# Changing a minibinder against O-methyltransferase MdmC

The target was O-methyltransferase MdmC: MTAQTLYLDDPLYHYLQSVSLRETPLLARLRAETQAMPEARWQVAPEQGQLLALLVRLIGAQRVIEVGTFTGYSAFCMAQAMEHGQLLCCDLEGSYNAVAWRYWQEAGVAERIELRLAPALQTLATLPSERYDLIFIDADKANYPHYLEQALRLLRVGGLVLFDNTLWSGRVLQGAPDSEDTRAIQALNLTLKDDPRVDLSMLPIGDGLTLCRKR

The starting binder was: GKTYTLPIEFLPALSAAFKLSKDKKEFKKFVKDIEKEVEDNPDDENLKELLDFLKEALKLVEKDIDFEFVIGKDPDTGGDILKVKPVGFDDDDD

Here is the predicted structure of the unmutated complex.
């Protein structure tokens, strides 16, 4: 019994993973290859990838967008969970995206994925309104408010948009934000709190994951 | 636009080229560097395909037309496909 979310220290986090994570060997290999890179911290936590897969299944998502692909862990999880349809990935990190494509091909999910190399807001602006089921935003934080507006245009009623990093390693608590990124995440969080266009839940998983269901 | 079949290891080169796309001089220089590689490796069919792809993008760069690189699978053959797609009018832009 508790009135507050438990503090998740390292032993409890490792217990959580040991009893709940269903990571396949191929996903584990991708995560390990990514862990060897300087930008290893950009990768979603494996339990977040597993949650994305669950959400895809729960809503039967067939048209999915990912903004920010990196080495493709989250996209792999979502594409593997899709029974039908297409995942559109927006990114500009070709070296990391080549790693992603290799793993997607080995997993047999590359047929469901289209990768667009361009600024994500440019790509999103070209897409038809109200045709998408789920949008995962995990890219340039300064643009998060703009990604919200595009996501709400693109989603069907009842669709989901998810924002990664919404607790921003605690930097959201800064009275004087240290960067445009921090300012943008703070602004997004404040906007969403009372935004009548969405049903809202912020989860303390990974670096903060905010789920929005389009009304 | 023309559909290309390029090895996935060219994605870093495509990303690098795209990041230069707002600088006509640098983009053109990048294309010329690839032309040199093709001349130095005349039997490399993949480099020739890359050069043709980049020349298609160069036409858009010179006209100040925004575009994206699209990577996917051909649903009929299962092979990798690459396209240069001008922004704005998907259905009418060929």
């Amino acid at each position: 019994m508790t009135a507050q979310t438990l503090y998740l220290d390292d032993p409890l986090y490792h217990y959580l993973q040991s009893v709940s994570l269903r990571e396949t060997p191929l996903l584990a290999r991708l995560r390990a290859e990514t862990q060897a890179m300087p930008e290893a911290r950009w990768q979603v936590a494996p339990e977040q990838g597993q949650l994305l897969a669950l959400l895809v299944r729960l809503i039967g998502a067939q048209r999915v967008i990912e903004v920010g692909t990196f080495t493709g862990y989250s996209a792999f999880c979502m594409a593997q969970a899709m029974e039908h349809g297409q995942l559109l990935c927006c990114d500009l990190e070709g070296s990391y995206n080549a790693v992603a494509w290799r793993y997607w091909q080995e997993a047999g999910v590359a047929e469901r994925i289209e990768l667009r190399l361009a600024p994500a807001l440019q790509t999103l602006a070209t897409l038809p309104s109200e045709r998408y089921d789920l949008i995962f935003i995990d890219a340039d934080k300064a643009n998060y408010p703009h990604y919200l507006e595009q996501a709400l245009r693109l989603l069907r009623v009842g669709g989901l948009v998810l924002f990664d990093n919404t607790l921003w390693s605690g930097r959201v608590l800064q009275g004087a934000p240290d960067s445009e990124d921090t300012r943008a995440i703070q602004a997004l969080n404040l906007t969403l709190k009372d935004d009548p266009r969405v049903d809202l839940s912020m989860l303390p998983i990974g670096d903060g994951l905010t789920l929005c269901r389009k009304r | 636009g023309k559909t290309y079949t390029l090895p996935i290891e060219f994605l870093p080169a495509l990303s690098a080229a795209f990041k230069l796309s707002k600088d006509k001089k640098e983009f053109k220089k990048f294309v010329k560097d690839i032309e040199k590689e093709v001349e130095d490796n005349p039997d490399d069919e993949n480099l020739k395909e890359l050069l043709d792809f980049l020349k298609e993008a160069l036409k858009l760069v010179e006209k100040d037309i925004d575009f994206e690189f699209v990577i996917g699978k051909d649903p009929d053959t299962g092979g990798d496909i690459l396209k240069v797609k001008p922004v704005g009018f998907d259905d009418d832009d060929d």

All structures and binding outcomes here were predicted by computation, with no measurements behind them.

Step 1. The starting binder, the first template, received L11->I and G72->R. L11 in helix 1 had rested on target G94, N97 and A98, while G72 in strand 2 only grazed target W101 and I113. Our model suggested that the pair enhanced recognition of the target, and this variant became the template. I11 kept the old contacts and added target W101, and R72 lay against target E114. A closer hydrophobic fit and complementary charge may both have helped.

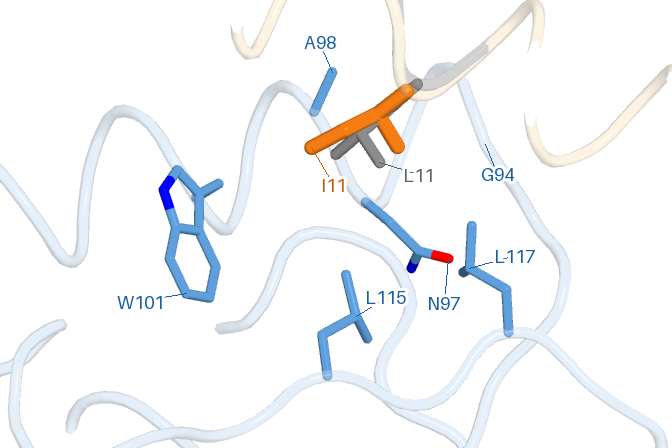
L11->I, with the old side chain in gray, the new one in orange, and target residues including G94, N97, A98 and W101 in blue. In every panel, a dashed line is a polar contact in that particular model; some don't hold up in repeat predictions, and the text doesn't count them.

Step 2. R72->E came with D80->E in strand 3. R72 had touched target E114, and D80 had hydrogen-bonded to target W101. The binder with these changes was a weaker predicted hit than the template and was dropped. E80 added a hydrogen bond to target Q105 as binder K73 lost its own. E72 put a negative charge beside target E114, making repulsion the likeliest cause.

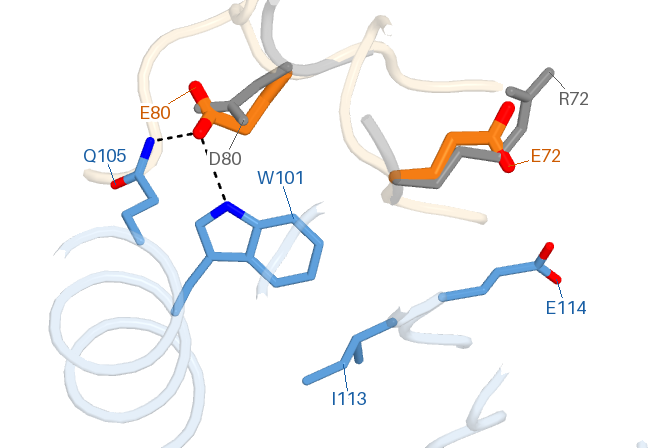
D80->E and R72->E with target W101, Q105, I113 and E114.

Step 3. F69->L in strand 2 was paired with K85->V in strand 3. F69 had met target L117 through packing and a backbone hydrogen bond, and K85 had sat near the similarly charged target R116. Introduced together, the changes compromised predicted affinity and were not kept. L69 retained both interactions, V85 made no lasting contact, and binder K19 traded target L92 for a salt bridge with E93. Any relief of repulsion apparently failed to offset the costs.

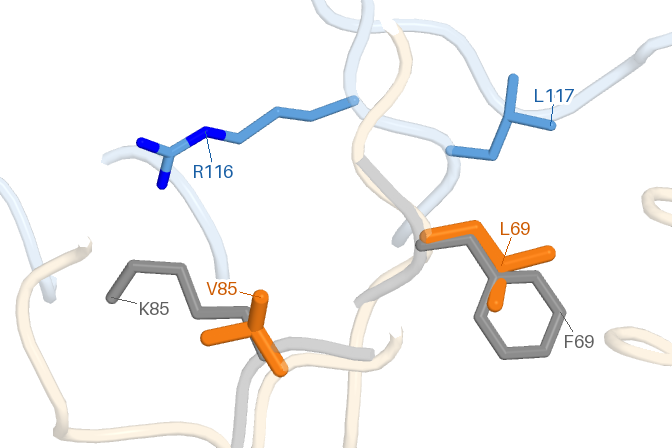
F69->L and K85->V with target R116 and L117.

Step 4. K73->R in strand 2 accompanied D80->E. K73 had touched target A110 and E111 and hydrogen-bonded to Q105, while D80 had bonded to target W101. The modelled interaction between the target and this variant was essentially unaffected, so the template stayed. R73 let go of target Q105 and E80 picked it up, suggesting that either position could supply that hydrogen bond.

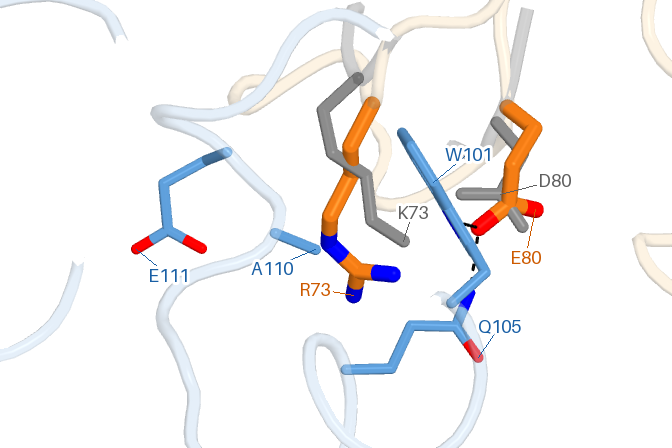
K73->R and D80->E with target W101, Q105, A110 and E111.

Step 5. I11->D was combined with N41->D. I11 had nestled among target G94, N97, A98 and W101, whereas the loop residue N41 had no stable target contact. Per the model, the pair probably lowered affinity greatly, and it was discarded. Neither aspartate held on to the target, and binder P12 lost target G94 and S95. Placing a charge in a hydrophobic contact likely unsettled this part of the helix.

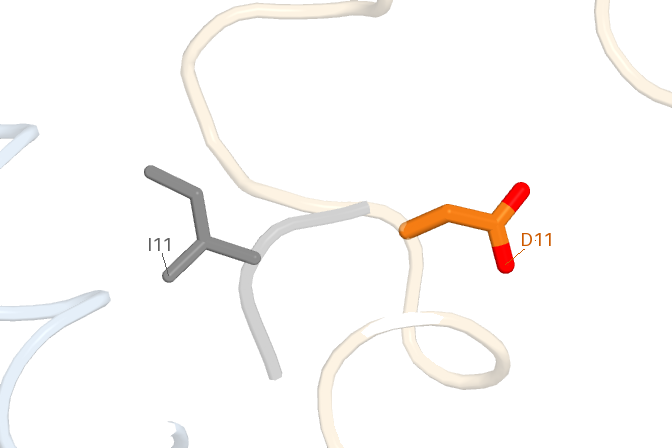
I11->D, with the old binder laid onto the new pose and no target residue near enough to draw.

Step 6. L14->N in helix 1 came with D66->S in a loop. L14 had only brushed target L117, as D66 had target Q122. Relative to the template, the changes seemed to disfavor complex formation in the model and were set aside. The contacts stayed the same and did not explain the result, although asparagine is generally less suited to a helix than leucine.

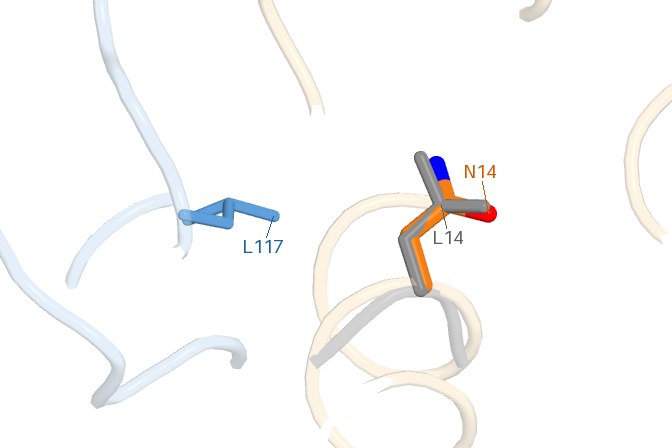
L14->N with target L117.

Step 7. S15->V in helix 1 joined E68->F in strand 2. S15 had hydrogen-bonded to the target backbone at L92 and G94, while E68 had formed a salt bridge with target R116 and a hydrogen bond with T123. Our model suggested that the pair hindered recognition, so the template stood. V15 touched target L92, G94 and L117, and F68 leaned on target R116. Nonpolar contact apparently could not replace the lost polar bonds.

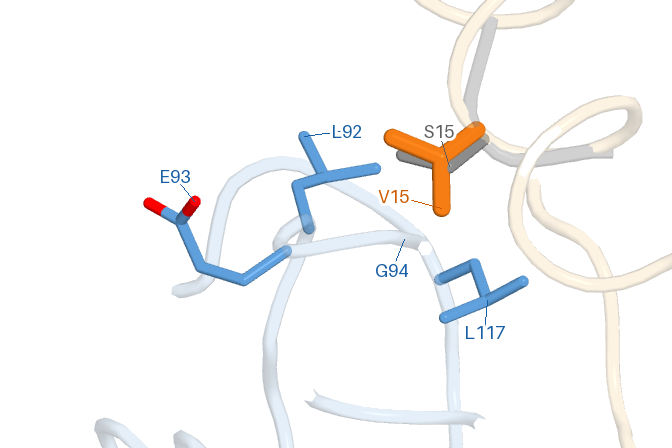
S15->V with target L92, E93, G94 and L117.

Step 8. S15->D was tried with V70->L in strand 2. S15 had bonded to the backbone of target L92 and G94, and V70 had spanned target E114 and R116. This binder was a far weaker predicted hit than the template and was dropped. L70 lost target R116. D15 kept only the G94 bond and pressed against target E93, where like charges may have repelled, though either change could have contributed.

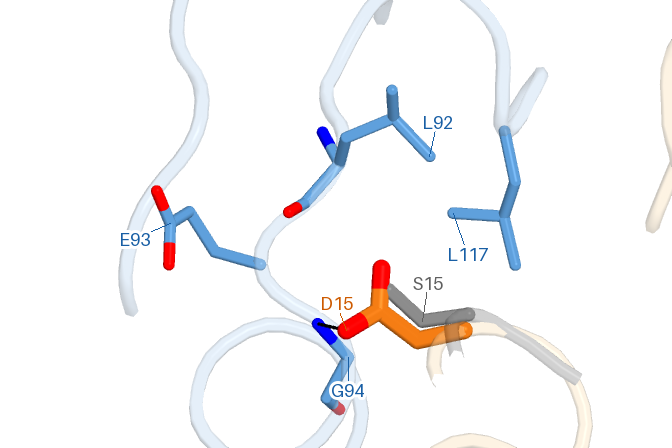
S15->D with target L92, E93, G94 and L117.

Step 9. E68->W and R72->F both altered strand 2. E68 had bonded to target R116 and T123, and R72 had lain against target E114. Introduced into the binder, they severely compromised predicted affinity and were not kept. W68 touched target R116 and A118 without the polar bonds, and F72 met target E114. Binder I11 and K19 also lost contacts. Aromatic rings were probably poor partners for this charged target strand.

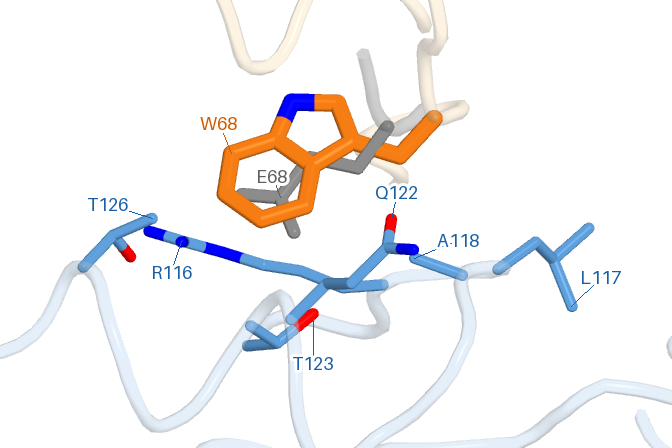
E68->W with target R116, A118, T123 and their neighbors.

Step 10. S15->T came with R72->H. S15 had hydrogen-bonded to target L92 and G94, and R72 had contacted target E114. The computed interaction with this variant suffered, leaving the template in place. T15 touched both of serine's partners but bonded only to G94, and H72 stayed against target E114. Threonine's extra methyl may have misaligned its hydroxyl, and the mostly neutral histidine likely offered less attraction than arginine.

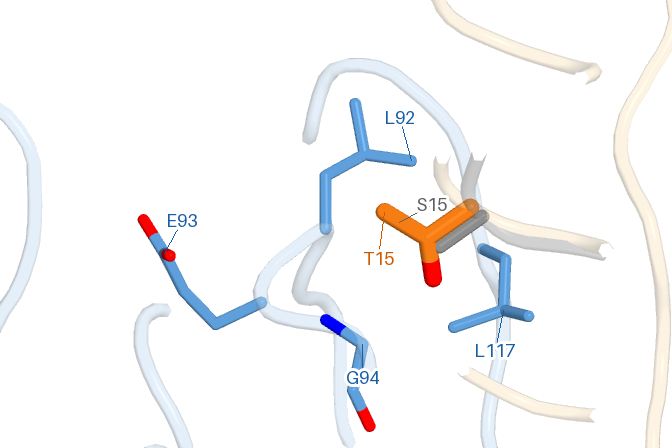
S15->T with target L92, E93, G94 and L117.

Step 11. I8->L and F18->V both fell in helix 1. I8 had touched target W101 and R102, and F18 had covered target L92, A118 and P119. Per the model, the pair probably did not alter affinity, and the template was retained. L8 kept target W101, while V18 met target L92 and L117. Both sites seemed to accept a different hydrophobic shape.

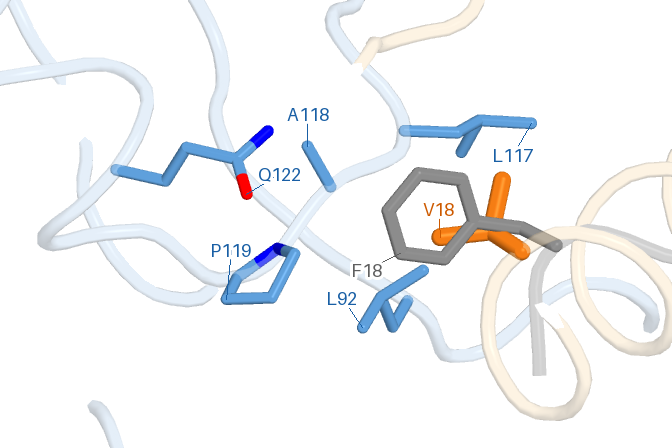
F18->V with target L92, L117, A118, P119 and Q122.

Step 12. E68->D was combined with D80->M. E68 had bonded to target R116 and T123, and D80 to target W101. Relative to the template, the changes seemed to favor complex formation in the model, and both were carried forward. D68 kept glutamate's bonds, added a hydrogen bond to target Q122 and touched A118, while binder R72 gained a salt bridge with target E114. M80 had no lasting target contact. The shorter acid plausibly let the strands settle closer, though it was never tested alone.

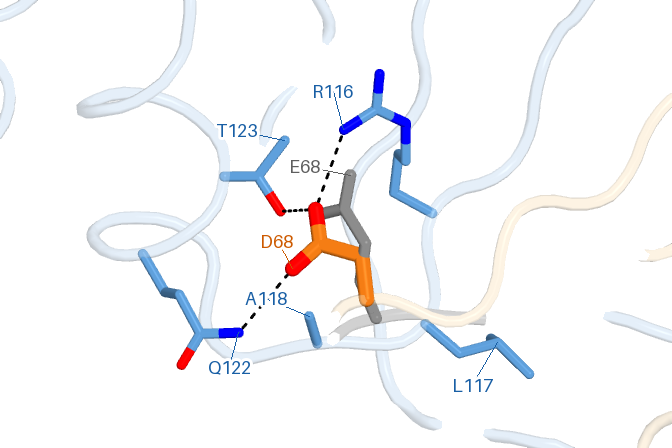
E68->D with target R116, L117, A118, Q122 and T123.

Step 13. The new template received D68->Y and K73->P. D68 had bonded to target R116, Q122 and T123, and K73 had rested on target A110 and E111. Our model suggested that the pair hindered recognition, and it was discarded. Y68 merely lay against target R116, while P73 kept lysine's contacts and added target W101. Losing the acid's bonds was a likely cause, and proline may also have strained the strand.

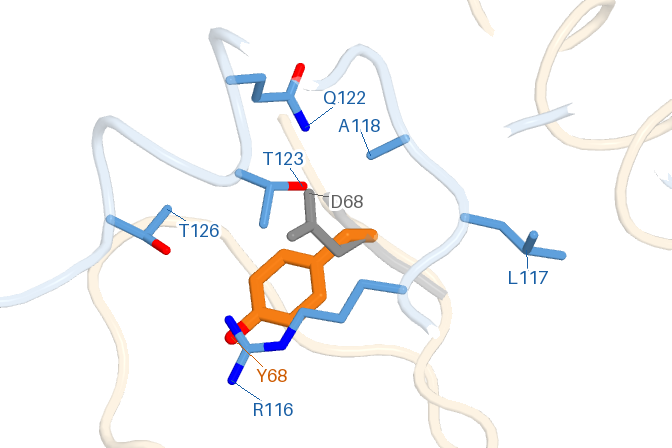
D68->Y with target R116, Q122, T123 and their neighbors.

Step 14. I8->S accompanied F69->M. I8 had contacted target W101 and R102, and F69 had shared a backbone hydrogen bond with target L117. The resulting binder was a predicted hit comparable to the template, which stayed. S8 still touched target W101, and M69 preserved the backbone bond. Position 8 apparently needed little bulk, and flexible methionine seemed an adequate substitute for the ring.

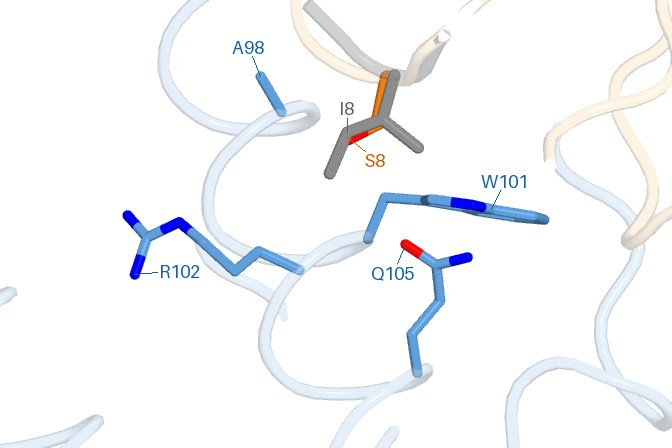
I8->S with target A98, W101, R102 and Q105.

Step 15. F69->M was next paired with M80->T. F69 had bonded through its backbone to target L117, and M80 had lacked a stable target partner. With these changes introduced, predicted affinity was conserved, and neither was adopted. M69 kept the backbone bond, and T80 hydrogen-bonded to target W101 and Q105. The added bonds brought no evident gain, perhaps because they only replaced bonds to water.

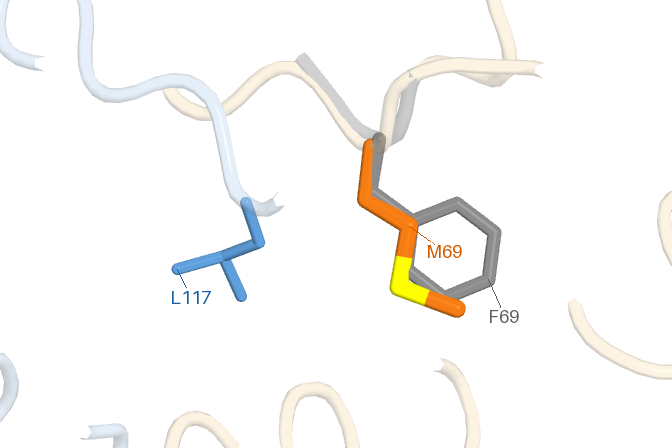
F69->M with target L117.

Step 16. F10->H and F18->V were made in helix 1. F10 had no persistent target contact, whereas F18 had covered target L92, L117, A118 and P119. The modelled interaction with this variant was largely unaffected, and the template remained. H10 likewise found no partner, and V18 retained target L92 and L117, again suggesting that a smaller hydrophobic contact sufficed.

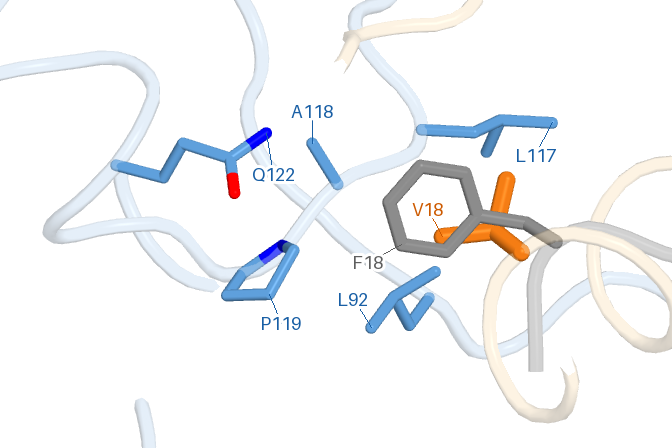
F18->V with target L92, L117, A118, P119 and Q122.

The best design came from step 12 and carried L11->I, E68->D, G72->R and D80->M. It was predicted to bind far better than the start, with a confidently modelled interface.

Its sequence was: GKTYTLPIEFIPALSAAFKLSKDKKEFKKFVKDIEKEVEDNPDDENLKELLDFLKEALKLVEKDIDFDFVIRKDPDTGGMILKVKPVGFDDDDD

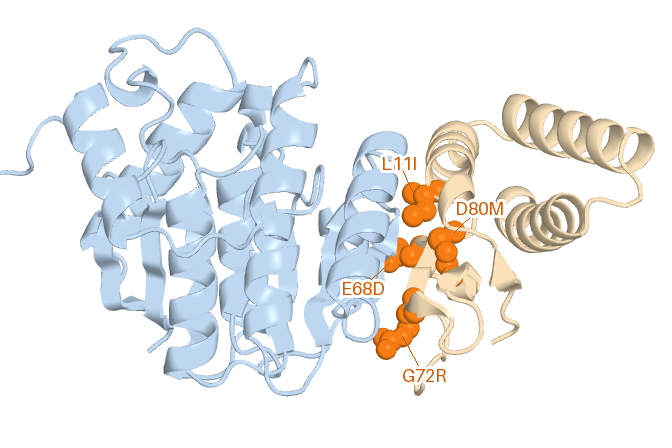
The final complex, with the target in pale blue, the binder in pale orange and side chains that differ from the start as orange spheres.

Against this target, the predictions favored a binder whose strand 2 paired its backbone with target L117 and L115 through positions 69 and 71, while helix 1 covered the target surface from L92 to R102. Because changes came in pairs, the preferences at single positions remained inferences. On the strand, the model favored complementary charges: a short acid at binder position 68 for target R116, Q122 and T123, and arginine at 72 for target E114. On the helix, it favored hydrophobic isoleucine at 11 against target A98 and W101, and a small serine at 15 to bond with the target backbone.

Binder positions 8, 10 and 80 were more forgiving, while 18 accepted valine and 69 accepted methionine. The predictions argued most consistently against aromatic rings at 68 and against replacing S15 or R72, and an acid at 11 or 15 accompanied some of the largest computed losses.